The binder covers a largely hydrophobic patch on a β-sheet of its target, a Uma2 family endonuclease from Rhodospirillales, together with the strand at the sheet's edge and some neighbouring loops. Several arginines sit around the rim.

Target sequence: MAEPATPDGTPMDRAAFHAWCRSHGGRYERLAGRLVAMAPERRAHVRAKQALWLALRTALAAQGSPCEALVDGLTVEAGADTDFVPDVLIDCGPAAPGDIAAARPVVVAEVLSPGSRGVDTGYKLAGYAGVDSIAHYLIVDPDRPRLIHHARAEGGTWRTALVTGGRLWLDPPGVSLDVDALYA

Starting minibinder, 91 residues: MLSEEKREELLERARKFLSDLLEMYGRKPTIRLEYIDSEESIDEETGEPIYEVYSIVYANGEVVFAGKARIKGKDIKFYSDDVLEILNKFR

Folding the sequences together gives this model.
Amino acid sequence: MAEPATPDGTPMDRAAFHAWCRSHGGRYERLAGRLVAMAPERRAHVRAKQALWLALRTALAAQGSPCEALVDGLTVEAGADTDFVPDVLIDCGPAAPGDIAAARPVVVAEVLSPGSRGVDTGYKLAGYAGVDSIAHYLIVDPDRPRLIHHARAEGGTWRTALVTGGRLWLDPPGVSLDVDALYA
Amino acid sequence: MLSEEKREELLERARKFLSDLLEMYGRKPTIRLEYIDSEESIDEETGEPIYEVYSIVYANGEVVFAGKARIKGKDIKFYSDDVLEILNKFR
């Protein structure tokens, strides 16, 4: 019996990924070299990421921070074979209008959706943990007042907390997130 | 030095934390914690007690890791290497 043709599992390198994204509509991630289309989002998901972005942007501005809060669209390069598109991120690196990737992501956040409640979010934890500049990874439940905060700790380990209210300190970049207001 | 009642309270809070965390990751293993030891200290700025509870974590009856929960008031933290081991086991 001839070996069956594998599904299209040919790894796509980053340059090919960028070229594909420029020539096709929609939003995509690259996971272990595989192209993954991003699903449409519920209103609750959109509202949550916009609220989070606004809160972080406001906090950065209040400190006069050079860092920028961004929503959608910009990729985070996670090793050679993976490009994520987080719902919200804080980039503290030099930026140019032509950039399609974050220069120095420090905070990344994902808002839960039905398609991302499982293995995908666990895969992202490992991937984001491998990006040295990222100090905080947030997973936001748009339907209940709770989020997961993964924070980079000493010795290359991570601390994980479940946050249901109050203020959350994110350092770097040195901002305070009002979790109560996020879910108000 | 901690009463058995306090130990049981802290252990249940740690178990619930792990269960809630895994639910957000789309997983629902049965979590059971086996107490090993605990330490109590004081937050020097607030006077609030800080508890560190050491336990063996079982998921669906299997040992996953020996872990530490740090509990201050309503805040619970685990080290992420332990969480990654659970997530990897139940991918």
């Amino acid at each position: 019996m001839a070996e069956p043709a594998t599904p299209d599992g040919t790894p796509m390198d980053r340059a090919a990924f960028h070229a594909w994204c420029r020539s096709h509509g929609g939003r995509y991630e690259r996971l272990a070299g595989r192209l993954v289309a991003m699903a449409p989002e519920r209103r609750a998901h959109v509202r949550a990421k916009q609220a989070l972005w606004l809160a972080l942007r406001t906090a950065l501005a209040a400190q006069g921070s050079p860092c920028e809060a961004l929503v959608d669209g910009l990729t985070v390069e996670a090793g050679a074979d993976t490009d994520f598109v987080p719902d919200v991120l804080i980039d503290c690196g030099p930026a140019a209008p032509g950039d399609i990737a974050a220069a120095r992501p420090v905070v990344v956040a994902e808002v839960l959706s039905p398609g991302s409640r499982g293995v995908d979010t666990g895969y992202k934890l490992a991937g984001y943990a491998g990006v040295d500049s990222i100090a905080h990874y947030l997973i936001v439940d748009p339907d209940r007042p709770r989020l997961i905060h993964h924070a980079r700790a000493e010795g290359g380990t991570w601390r994980t907390a479940l946050v249901t209210g109050g203020r959350l300190w994110l350092d770097p970049p040195g901002v305070s997130l009002d979790v109560d207001a996020l879910y108000a | 030095m901690l009463s058995e009642e306090k130990r049981e309270e802290l252990l249940e809070r740690a178990r619930k934390f792990l269960s809630d965390l895994l639910e957000m990751y789309g997983r629902k293993p049965t979590i059971r914690l086996e107490y090993i030891d605990s330490e109590e200290s004081i937050d020097e700025e607030t006077g609030e007690p800080i508890y560190e509870v050491y336990s063996i974590v079982y998921a669906n009856g299997e040992v996953v890791f020996a872990g530490k929960a740090r509990i201050k008031g309503k805040d619970i933290k685990f080290y992420s290497d332990d969480v990654l081991e659970i997530l990897n086991k139940f991918r």

The structures and the effects on binding are all computed, so they are plausible estimates and not measurements.

In the starting design, the binder's first helix lays F17, L21, M24 and Y25 across the target's I139, I148, T160 and L162. Its fourth strand pairs with the target's edge through F78, and its second helix contributes S80 and L84. Throughout, residues numbered above 100 are the target's and the rest are the binder's.

## Mutant 1: F17G and Y25W

Together, F17G and Y25W give a predicted loss, and the starting design remains the current lead. F17 normally rests on T160, A161 and L162, while Y25 fits against T121, G122, I139 and I148 and hydrogen-bonds to H150. The mutant cannot be placed reliably on the target. Glycine may loosen the helix, or tryptophan may be too bulky for the tyrosine's site, but the two effects cannot be separated.

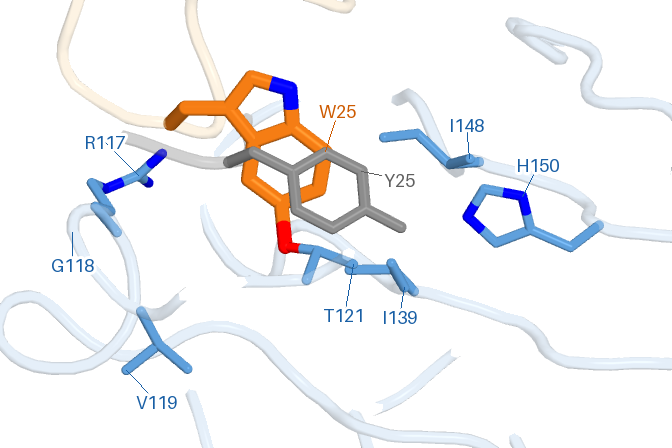
Y25W is shown with the old side chain in gray, the new one in orange and target residues, including T121, I139, I148 and H150, in blue. Throughout, dashed lines are the polar contacts of just the one model drawn; a bond that most other predictions lack is treated as absent in the text.

## Mutant 2: E23Q

E23Q leaves predicted affinity about the same and is not kept. On the first helix, salt bridges to R144 and R146 give way to a hydrogen bond to R144, with small rearrangements elsewhere. The charge seems to add little, as is common for ion pairs at the rim of an interface.

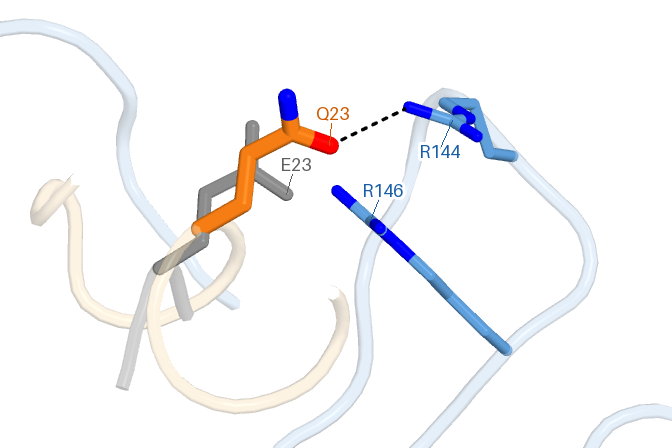
E23Q is shown beside the target's R144 and R146.

## Mutant 3: L21I and I76V

With L21I and I76V, the design is predicted to bind more tightly and becomes the current lead. In the first helix, I21 keeps the leucine's contacts with I148 and T160 and also reaches L162. Position 76, on the fourth strand, only grazes the target either way, although nearby K77 and Y79 pick up contacts along the target's edge. A better fit of the branched isoleucine is plausible, but either change could be responsible.

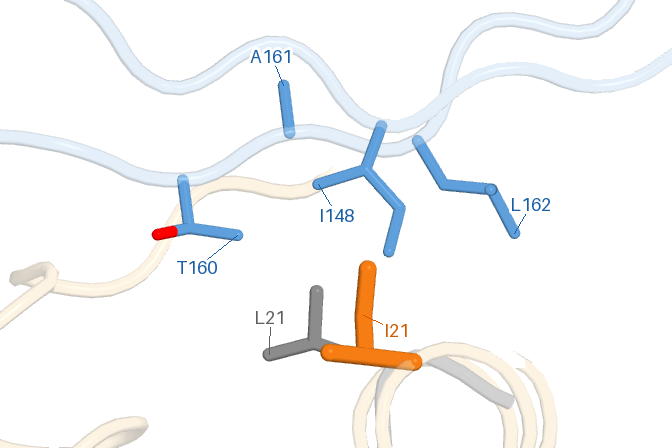
L21I is shown among the target's I148, T160, A161 and L162.

## Mutant 4: Y79D

Y79D brings a predicted gain and is carried forward. The tyrosine, on the fourth strand, lies against T157 and R159 and hydrogen-bonds to the arginine. Aspartate trades that packing for a salt bridge with R159, which suggests that a small acid suits this basic neighbour better than a large ring does.

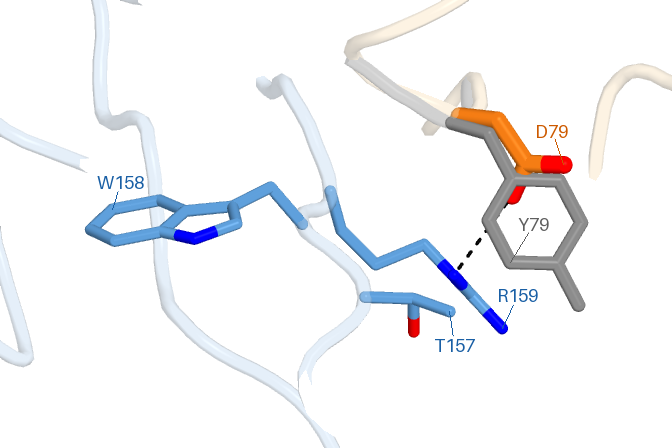
Y79D is shown next to the target's T157, W158 and R159.

## Mutant 5: D20F and M24D

Predicted affinity decreases sharply with D20F and M24D, and both are dropped. In the current lead's first helix, D20 touches L162, while M24 reaches in among L112, I139, D141, R146, L147 and I148. No dependable binding arrangement emerges for the mutant. Burying a carboxylate in that mostly nonpolar pocket is the likeliest cost, though the phenylalanine may contribute.

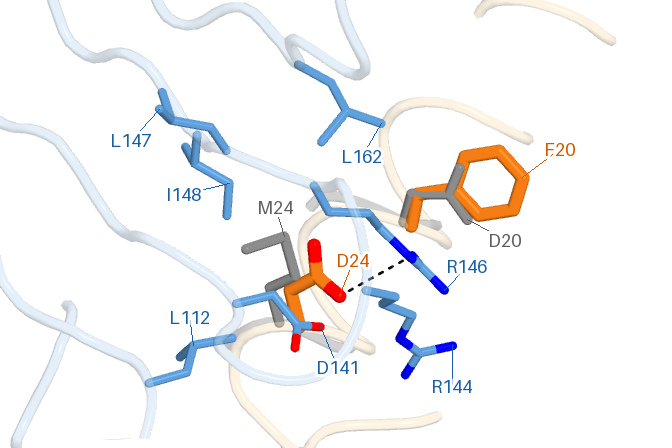
M24D and D20F are shown with target residues including L112, R146, I148 and L162.

## Mutant 6: K77T

The modelled interaction gets stronger with K77T, which joins the current lead. Lysine touches A161, whereas threonine touches both T160 and A161. Its β-branched side chain also favors an extended backbone, so it may steady the fourth strand where that strand pairs with the target.

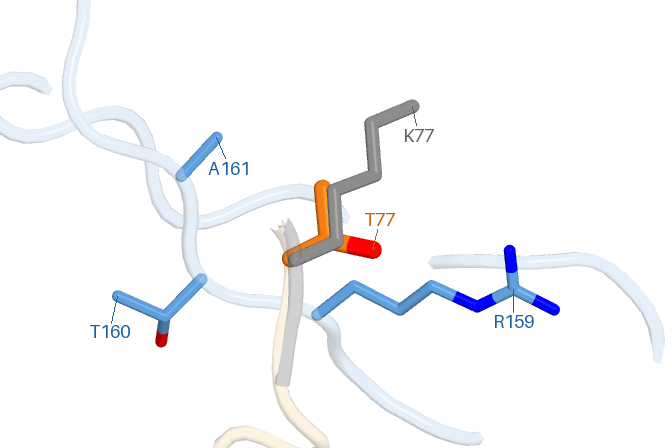
K77T is shown alongside the target's R159, T160 and A161.

## Mutant 7: D20T and R27T

The mutant carrying D20T and R27T is expected to be a stronger binder, and both changes stay. T20 rests on L162, as the aspartate does. In the loop after the first helix, T27 gives up the arginine's hydrogen bond to the G118 backbone, and M24 also loses touch with I139. The contacts do not explain the gain, although an uncharged residue may be a better neighbour for L162.

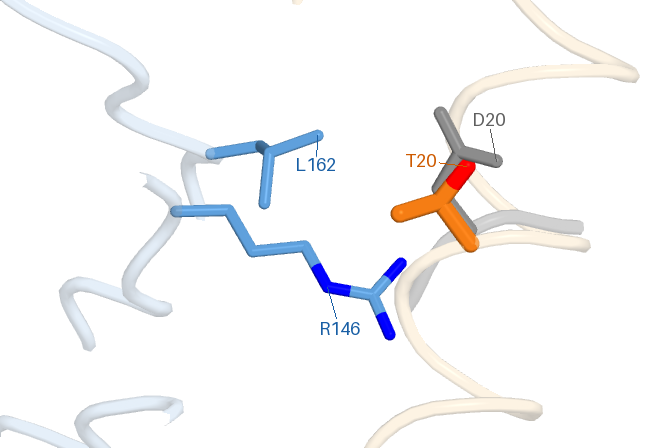
D20T is shown with the target's R146 and L162.

## Mutant 8: F78R and S80E

F78R with S80E is predicted to bind more weakly, so neither is kept. Both positions retain their backbone hydrogen bonds to the target's edge. Glutamate loses the serine's additional bonds along W158 to T160, instead reaching L125 and hydrogen-bonding to H150, while I21 slips off T160. A long, charged side chain may be hard to accommodate at one or both positions.

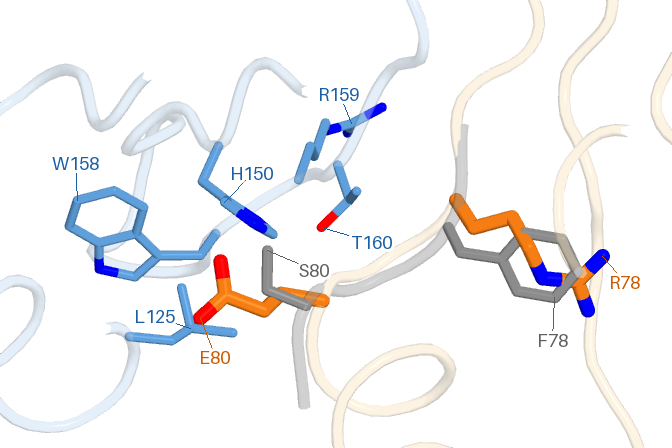
S80E and F78R are shown near the target's L125, H150, W158, R159 and T160.

## Mutant 9: D75I

On its own, D75I produces a predicted loss, and the current lead stands. The aspartate, at the start of the fourth strand, has no lasting contact with the target, and isoleucine only brushes A161 and L162. Meanwhile T77 shifts from A161 toward R159, and I21 loses T160. In this setting, the new side chain seems to disturb the existing fit while adding little packing.

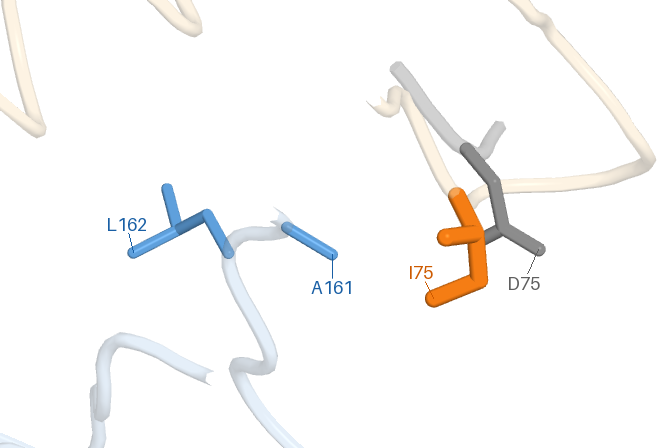
D75I is shown beside the target's A161 and L162.

## Mutant 10: M24I and S80V

The modelled interaction gets much weaker with M24I and S80V, and the pair is discarded. I24 still touches R146 and I148 and gains a backbone hydrogen bond to R117, but it no longer reaches L112 or L147. V80 keeps the backbone pairing with W158 and touches L125, while losing the serine's side-chain hydrogen bonds. A short, β-branched residue may fill the methionine's pocket poorly, though this pair alone cannot assign the cost.

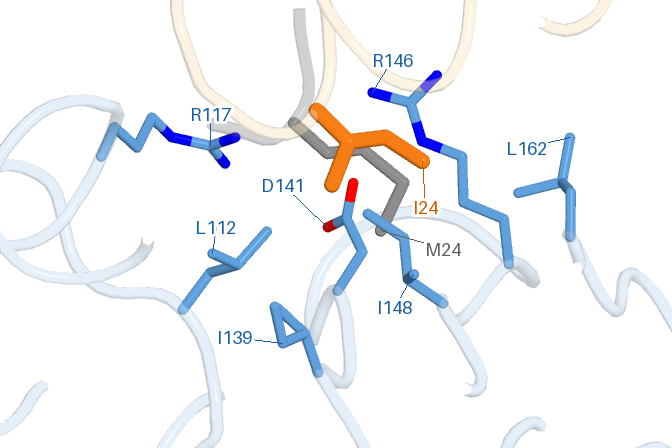
M24I is shown with target residues including L112, R117, R146 and I148.

## Mutant 11: F17A and D75I

Predicted affinity increases when F17A accompanies D75I, and this becomes the current lead. A17 retains only L162 from among the phenylalanine's partners. I75 now lies against V163, and the adjacent K74 forms backbone hydrogen bonds with T164, extending the strand pairing. Since D75I alone is a predicted loss on the same background, F17A makes the difference here. Removing the ring may let this end of the strand settle closer to the target, although F17A is not tested alone.

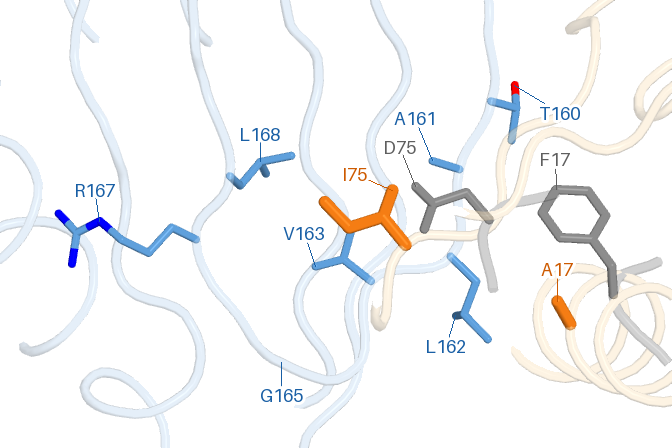
F17A and D75I are shown with target residues including T160, A161, L162 and V163.

## Mutant 12: M24L and D79L

M24L and D79L make no appreciable difference to predicted binding and are not adopted. L24 preserves contact with L112, R146 and I148, so leucine appears to be a workable substitute for methionine. L79 leans on R159, while S80 loses its hold on W158. In the current lead, D79 now only skims R159, so there is no steady salt bridge left to lose.

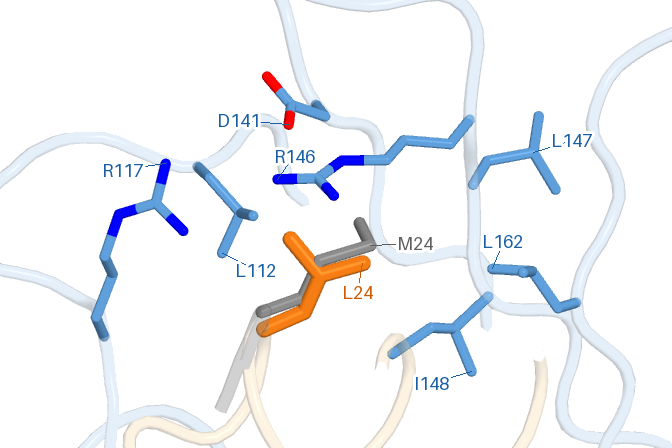
M24L is shown among target residues including L112, D141, R146 and I148.

## Mutant 13: T77V

With T77V, the modelled interaction is essentially unchanged, and threonine stays. Valine has nearly the same shape and touches the same residues, R159 and A161. This suggests that the compact, branched shape matters more at this strand position than the hydroxyl does.

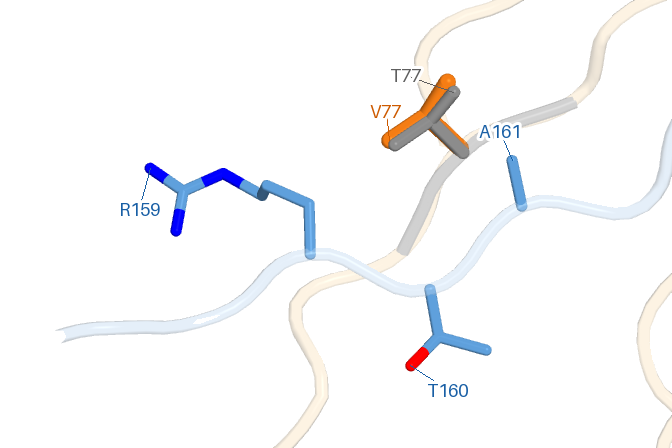
T77V is shown against the target's R159, T160 and A161.

## Mutant 14: F78L and R91D

F78L plus R91D is expected to bind about as well as the current lead, which stays in place. L78 keeps the backbone hydrogen bond to T160, an interaction that needs no aromatic ring. At the binder's C-terminus, aspartate replaces the arginine's packing against T121 with a hydrogen bond to the same residue.

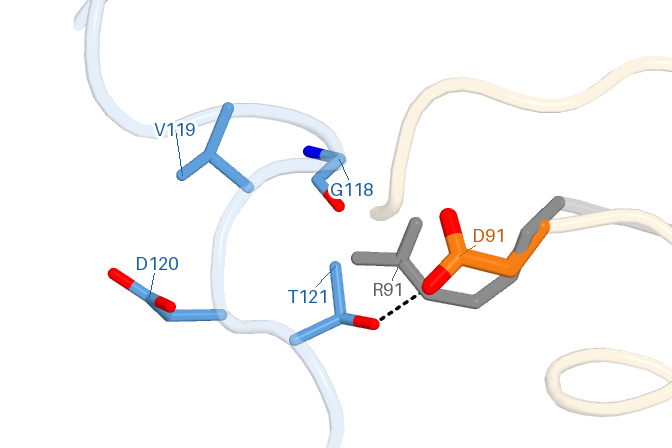
R91D is shown near the target's G118, V119, D120 and T121.

## Mutant 15: E23K

Predicted affinity holds roughly level with E23K, and the change is set aside. The salt bridge to R146 disappears, and lysine makes only glancing contact with R117. With both neutralization and reversal of the charge tolerated, position 23 appears to carry little of the interface.

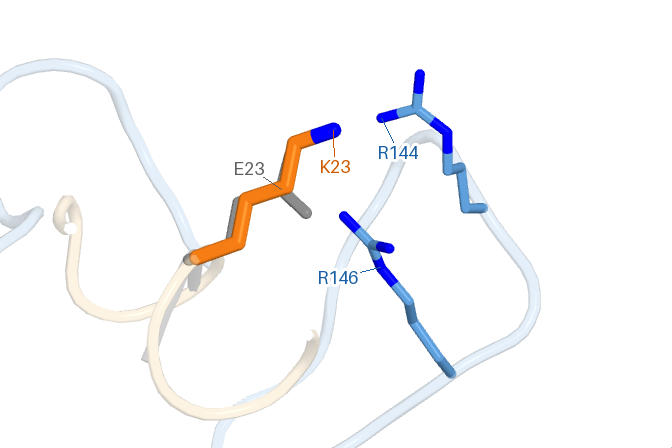
E23K is shown with the target's R144 and R146.

## Mutant 16: I75L and L84I

Combining I75L with L84I gives a predicted loss, so neither is carried forward. Position 84, in the second helix, touches L125 with either side chain. L75, however, contacts A161 in place of V163, and K74 loses its hydrogen bonds and packing with T164. That local unzipping points to position 75, though a contribution from L84I cannot be excluded.

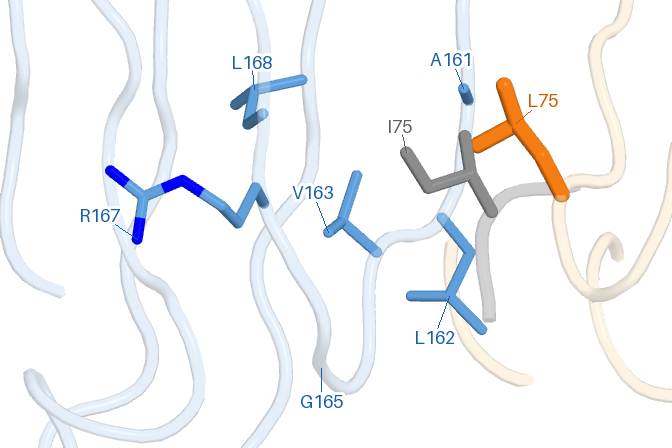
I75L is shown with target residues including A161, L162 and V163.

## Mutant 17: V76I and S80V

V76I and S80V together are about neutral for predicted binding, and the current lead is retained. I76 maintains the backbone pairing with L162, and V80 maintains that with W158, although the serine's side-chain hydrogen bonds are gone. Those bonds therefore seem dispensable here. This makes M24I the likelier cause of the large predicted loss in mutant 10, bearing in mind that the backgrounds differ.

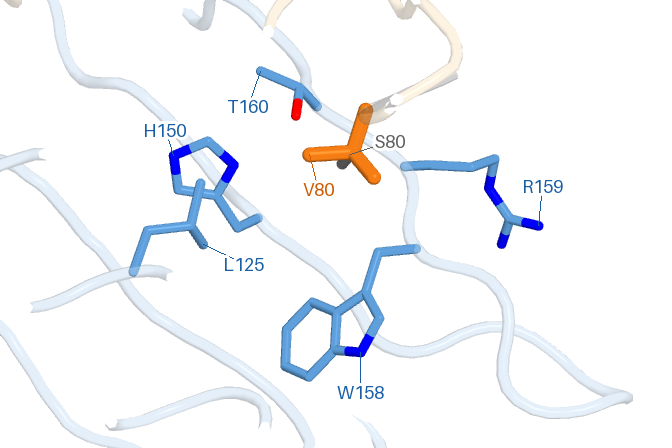
S80V is shown near the target's L125, H150, W158, R159 and T160.

## The final design

The best design is mutant 11, which is predicted to bind far more tightly than the start and has a confidently modelled interface. It carries F17A, D20T, L21I, R27T, D75I, I76V, K77T and Y79D.

Final sequence: MLSEEKREELLERARKALSTILEMYGTKPTIRLEYIDSEESIDEETGEPIYEVYSIVYANGEVVFAGKARIKGKIVTFDSDDVLEILNKFR

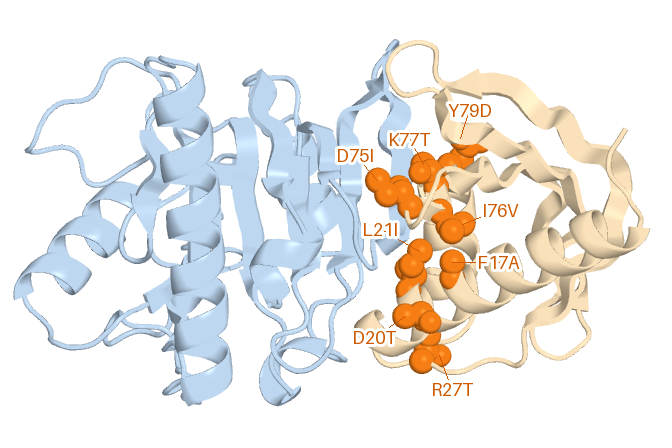
The final complex is shown with the target in pale blue, the binder in pale orange and the side chains that differ from the start as orange spheres.

## What this target wants

The predictions favor a helix that covers the hydrophobic face of the sheet. I21 spans I148, T160 and L162, and Y25 packs between I139 and I148 while hydrogen-bonding to H150. Position 24 does best with a nonpolar side chain that reaches L112, either methionine or leucine. Both of the largest predicted losses include a change there, to aspartate or isoleucine. Beside L162, small uncharged residues suit positions 17 and 20, although glycine at 17 combined with tryptophan at 25 is disfavored.

They also favor extended backbone pairing along the target's edge, from W158 to T164, made by binder residues 74, 76, 78 and 80. β-branched side chains suit positions 75 to 77, with isoleucine at 75 favored only alongside the smaller residue at 17. Position 80 accepts a compact serine or valine, whereas arginine at 78 together with glutamate at 80 is best avoided. Charges at the rim seem to matter less: aspartate is preferred to tyrosine at 79, but mutants that remove or reverse the charge at 23, 79 or 91 are predicted to bind about as well.